The target was a thiamine-binding protein domain-containing protein from Synergistales. Its site was a helical surface that mixed charged side chains with small polar and hydrophobic ones, and the binder was a nanobody of 125 residues.

Target sequence: MPVRPSGCRRKRVKQGRREEKIPERERGIPVCSLEKTMTCELSFLPIQAEDYSSEVKKVLSMIKNSGLEHIVGDMSTTVRGDPQTVWSLVEAIYDSMFTQCRFVLDIRVSNVCGCN

Starting nanobody sequence: DVQLVESGGGLVNPGGSLRLSCAASGRTVSTLNVGWFRQAPGKEREFVVAITRNGIITDAVSLEGRFTISRDNAKNTVYLQINSLRPEDTAVYYCASNERKSALGLLDEETYDYWGQGTLVTVSS

All structures and effects on binding were predicted from modelled interfaces, and none was measured. Residues were numbered sequentially along each chain, without an antibody numbering scheme.

In the starting nanobody's CDR2 loop, Asn54, Ile56 and Thr58 lay against the target, and Asp59 paired with target Lys58. Framework residue Val61 rested on target Lys58 and Gln100, while CDR3 residues Ser102 to Gly105 ran past target Ser88, Glu91 and Asp95. Each new design was made from the working design, meaning the best found up to that point.

The variant with valine in place of Ile56 was predicted to bind the target far worse. Isoleucine had nestled against target Ser66, Thr85, Ser88 and Leu89, whereas the variant could not be placed reliably on the target. Valine is one carbon smaller and may have underfilled this patch.

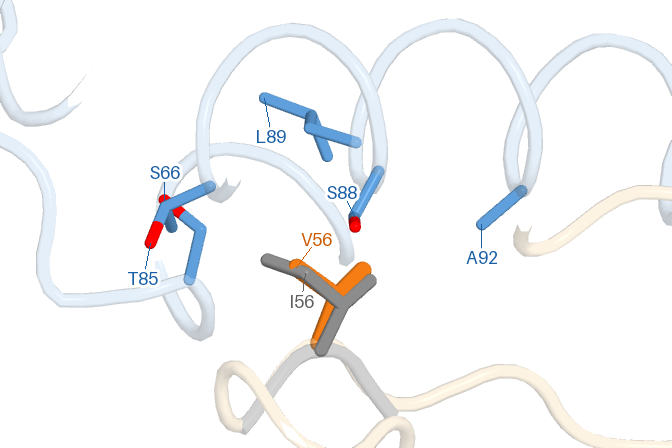
Valine in place of Ile56 near target Ser66, Thr85, Ser88, Leu89 and Ala92, with the old side chain gray, the new one orange and target residues blue. Dashes in these pictures mark polar contacts in a single prediction; a bond that most other predictions lack is treated as absent in the text.

The complex bearing isoleucine in place of Leu107, in CDR3, was predicted to be about as tight as that of the working design. Leucine had grazed target Asp95 and Ser96, and isoleucine settled against Asp95. This exchange of similar hydrophobic side chains brought no evident advantage and was not kept.

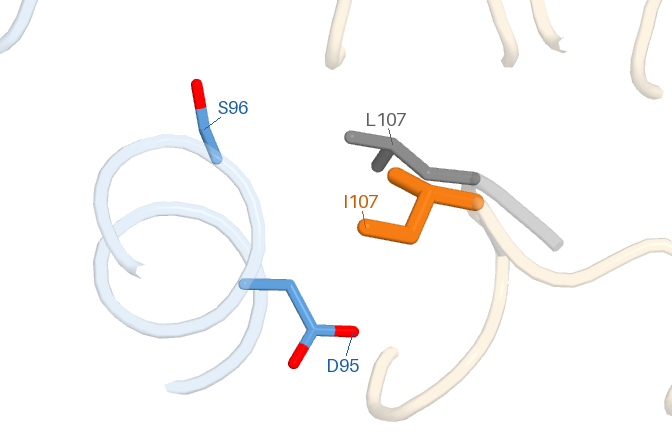
Isoleucine in place of Leu107, beside target Asp95 and Ser96.

When serine was introduced in place of Thr31, predicted binding held steady. Neither residue at this CDR1 position made lasting contact with the target, so the lost methyl group probably mattered little. Threonine stayed.

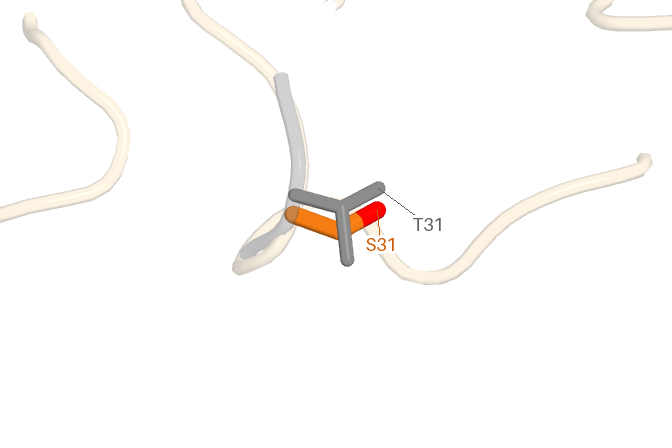
Serine in place of Thr31, with no target residue near enough to be drawn.

The design with asparagine in place of Asp59 was expected to bind far worse. Aspartate had formed a salt bridge with target Lys58, and the mutant had no dependable bound arrangement. Because asparagine is similar in size but neutral, the result suggested that the negative charge was important.

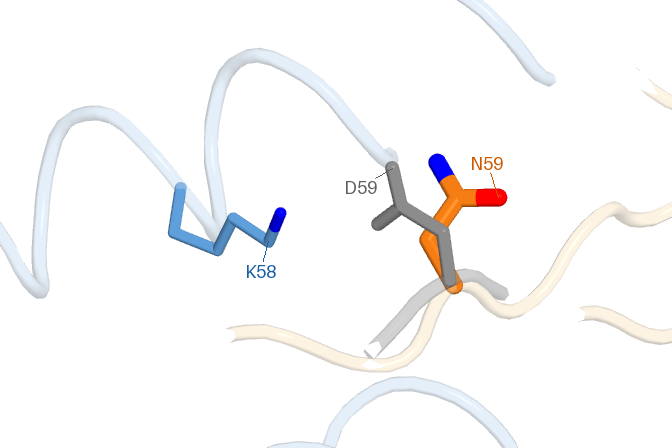
Asparagine in place of Asp59, beside target Lys58.

With alanine in place of Ser102 and proline in place of Gly105, the modelled complex was far looser. Serine had hydrogen-bonded to target Glu91, and the glycine backbone to target Asp95, but the double mutant's position was uncertain. Alanine lacks a hydroxyl and proline lacks a backbone NH, so either could have contributed. The starting nanobody remained the working design.

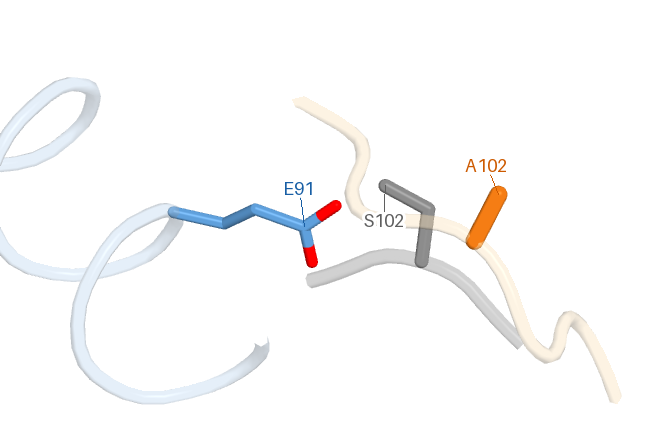
Alanine in place of Ser102 near target Glu91, with the variant laid onto the earlier design's pose.

Introducing threonine in place of Ser102 and phenylalanine in place of Leu104 gave tighter predicted binding. Threonine preserved the hydrogen bond to target Glu91. Where leucine had touched only Glu91, phenylalanine also reached target Tyr94 and Asp95, and binder Ala103 gained packing against target Glu91 and Ala92. The broad ring plausibly covered the helix better, although neither mutation was tested alone. Both were carried forward.

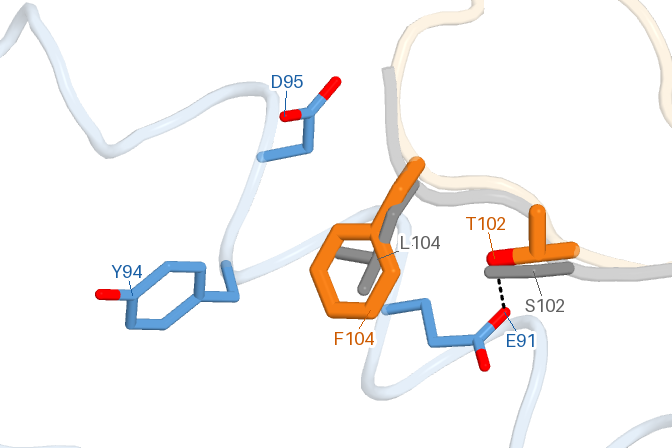
Threonine in place of Ser102 and phenylalanine in place of Leu104, with target Glu91, Tyr94 and Asp95.

The variant with proline in place of Gly105 as its only new mutation was predicted to bind far worse. Glycine had supplied the backbone hydrogen bond to target Asp95, and no convincing complex emerged with proline. Proline was thus damaging by itself, perhaps because its ring restricted or crowded the loop.

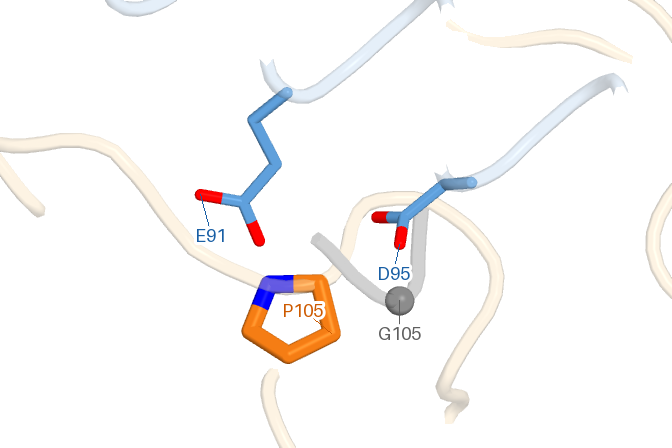
Proline in place of Gly105, near target Glu91 and Asp95.

The complex formed with isoleucine in place of Thr58 was computed to be tighter. In the working design, threonine only brushed target Lys58, Met62 and Ser96, whereas isoleucine sat against target Ala92. A larger, nonpolar side chain probably suited the methyl group of that alanine. The mutation was retained.

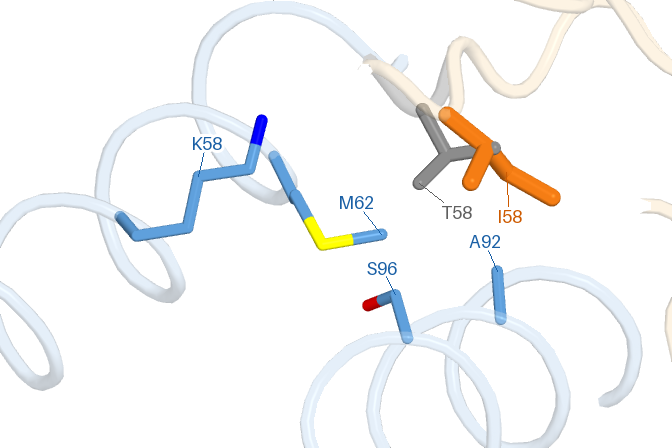
Isoleucine in place of Thr58, among target Lys58, Met62, Ala92 and Ser96.

When tryptophan was put in place of Phe104, predicted binding weakened. Tryptophan kept the packing against target Glu91, Tyr94 and Asp95 and added a hydrogen bond to Glu91. However, binder Thr102 lost its own hydrogen bond to that glutamate, binder Ala103 lost its packing there, and binder Asn54 no longer rested on target Ser88. The larger ring appeared to fit at its neighbours' expense, and phenylalanine stayed.

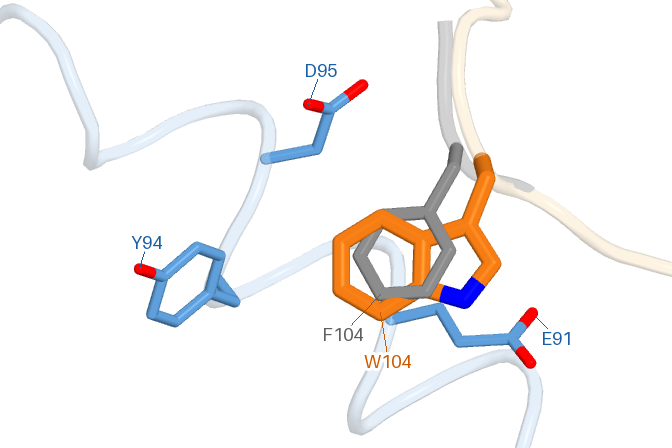
Tryptophan in place of Phe104, with target Glu91, Tyr94 and Asp95.

The design carrying tryptophan in place of Thr102 was expected to bind far worse. Tryptophan leaned on target Glu91 without replacing threonine's hydrogen bond. Binder Asn54 gained contact with target Gln84, but binder Ala103 and Phe104 lost their packing against target Ala92 and Asp95, respectively. Exchanging a small hydroxyl-bearing residue for a bulky one probably unsettled this stretch of CDR3.

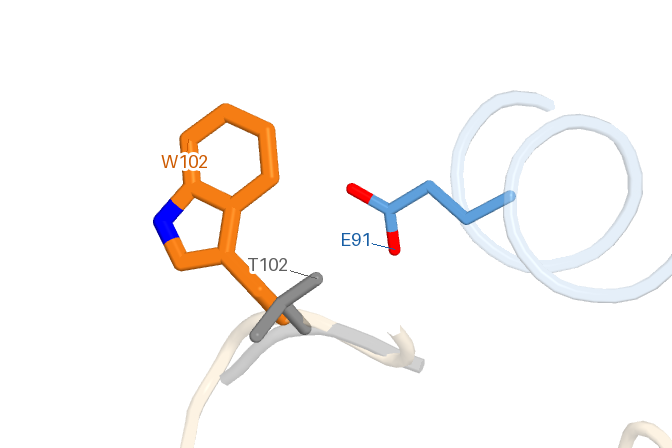
Tryptophan in place of Thr102, beside target Glu91.

The complex bearing phenylalanine in place of Ile56 and asparagine in place of Gly105 was predicted to be far looser. Without a reliable placement, neither the old packing around target Leu89 nor the backbone bond to target Asp95 could be confirmed. Both mutations added bulk at points of close approach, but their effects could not be separated here.

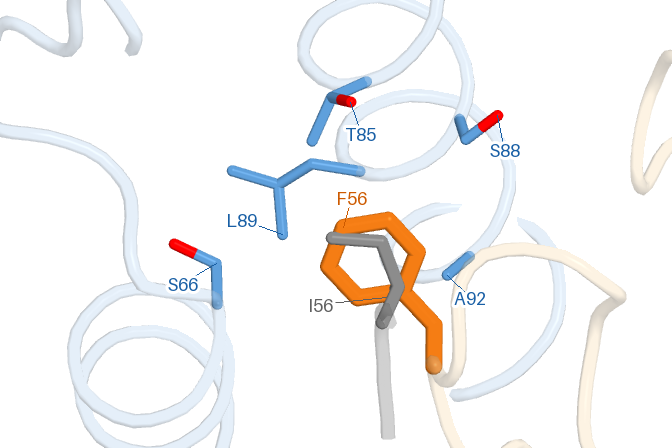
Phenylalanine in place of Ile56, near target Ser66, Thr85, Ser88, Leu89 and Ala92.

Introducing glycine in place of Asp59 and leucine in place of Thr102 gave much weaker predicted binding. The pair removed the carboxylate that had met target Lys58 and the hydroxyl suited to target Glu91, and the binding mode became uncertain. Either polar loss might have been responsible.

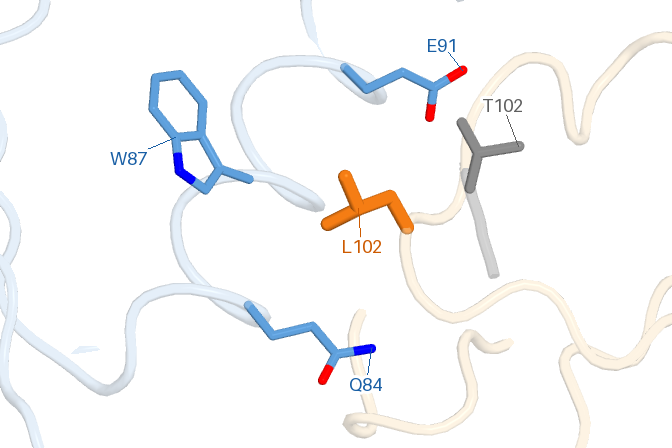
Leucine in place of Thr102, near target Gln84, Trp87 and Glu91.

The variant with tryptophan in place of Arg53 was predicted to bind better. Arginine at this CDR2 position had made no persistent contact, while tryptophan lay against target Gln84. Binder Asp59 also gained a backbone hydrogen bond to target Lys58, although binder Asn54 lost packing against target Ser88. The flat ring may have offered a steadier surface than flexible arginine, and it joined the working design.

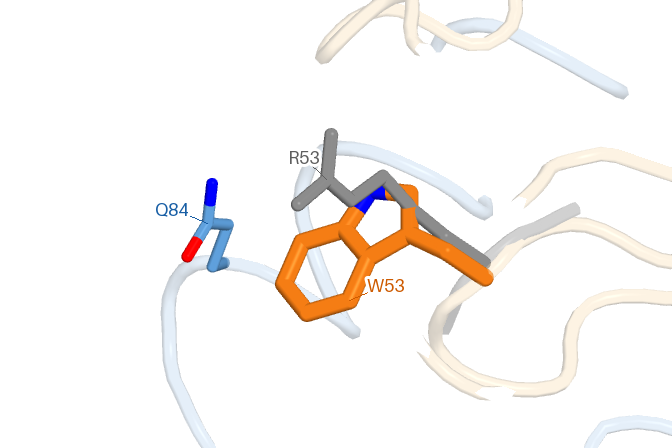
Tryptophan in place of Arg53, beside target Gln84.

With tyrosine in place of Phe104 and alanine in place of Gly105, the modelled complex was far looser. The original pair had engaged target Glu91, Tyr94 and Asp95, but the mutant could not be positioned with confidence. A poor tolerance for side chains at binder position 105 would fit the earlier designs, though tyrosine's added hydroxyl could not be excluded as a cause.

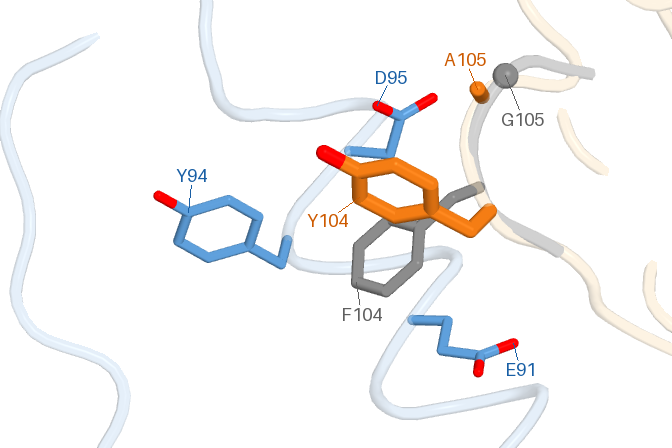
Tyrosine in place of Phe104 and alanine in place of Gly105, with target Glu91, Tyr94 and Asp95.

When asparagine alone was introduced in place of Gly105, predicted binding fell sharply. The backbone hydrogen bond to target Asp95 survived, while binder Leu107 lost the packing it had by then made against target Ser96. These contacts hardly explained so large an effect, which may instead have reflected a need for glycine's small size or backbone freedom.

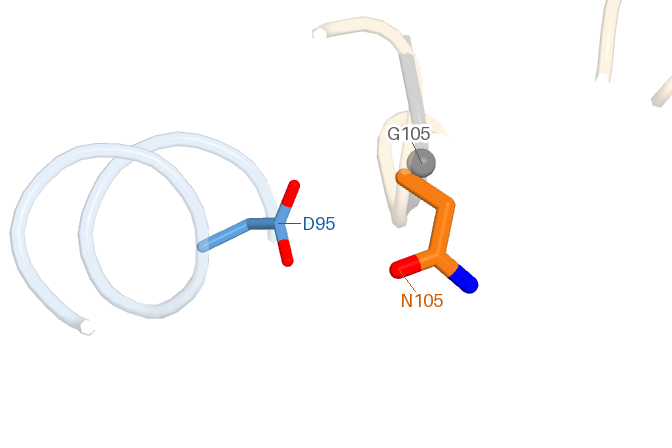
Asparagine in place of Gly105, beside target Asp95.

The complex formed with proline in place of Ile57 was computed to be looser. Isoleucine had only skimmed target Met62 and Asn65. Proline pressed against Asn65, but binder Leu107 lost its packing against target Ser96. Constraining the CDR2 backbone may have shifted how the nanobody sat, and isoleucine was kept.

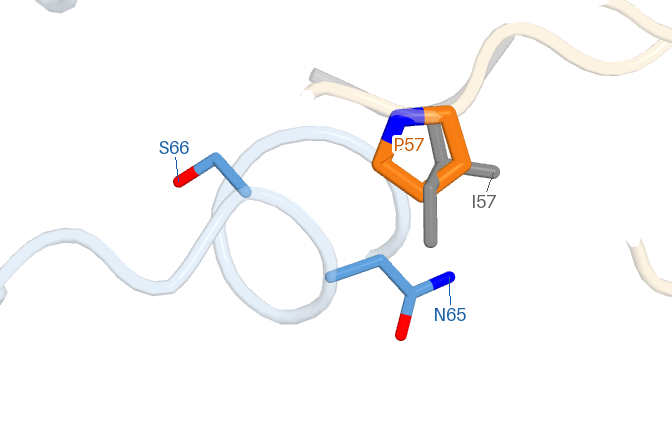
Proline in place of Ile57, near target Asn65 and Ser66.

The best design overall carried tryptophan in place of Arg53, isoleucine in place of Thr58, threonine in place of Ser102 and phenylalanine in place of Leu104. It was predicted to bind far better than the starting nanobody, and its interface was modelled with confidence.

Final nanobody sequence: DVQLVESGGGLVNPGGSLRLSCAASGRTVSTLNVGWFRQAPGKEREFVVAITWNGIIIDAVSLEGRFTISRDNAKNTVYLQINSLRPEDTAVYYCASNERKTAFGLLDEETYDYWGQGTLVTVSS

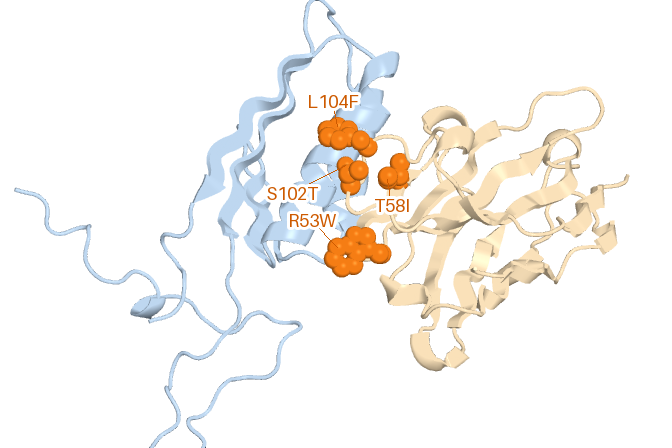
The whole final complex, with the target pale blue, the binder pale orange and the side chains that differ from the start as orange spheres.

Taken together, the predictions favored a binder that combined fitted hydrophobic side chains with specific polar partners for the target's charges. In CDR2, this meant tryptophan at 53 against target Gln84, isoleucine at 56 on the patch around target Leu89, isoleucine at 58 against target Ala92, and a negatively charged aspartate at 59 for target Lys58. In CDR3, it meant a small hydroxyl-bearing residue at 102 for target Glu91, together with phenylalanine at 104 reaching target Tyr94, and glycine at 105 beside target Asp95. Binder Asn54, Val61 and Ala103 also supported the interface but were never varied, while conservative mutations at 31 and 107 made little difference.

The predictions disfavored shortening binder residue 56, neutralizing 59, and placing tryptophan at 102 or 104 or proline at 57, as well as every design that replaced Gly105. A new local contact was not enough to improve predicted binding when established CDR3 contacts were lost along with it.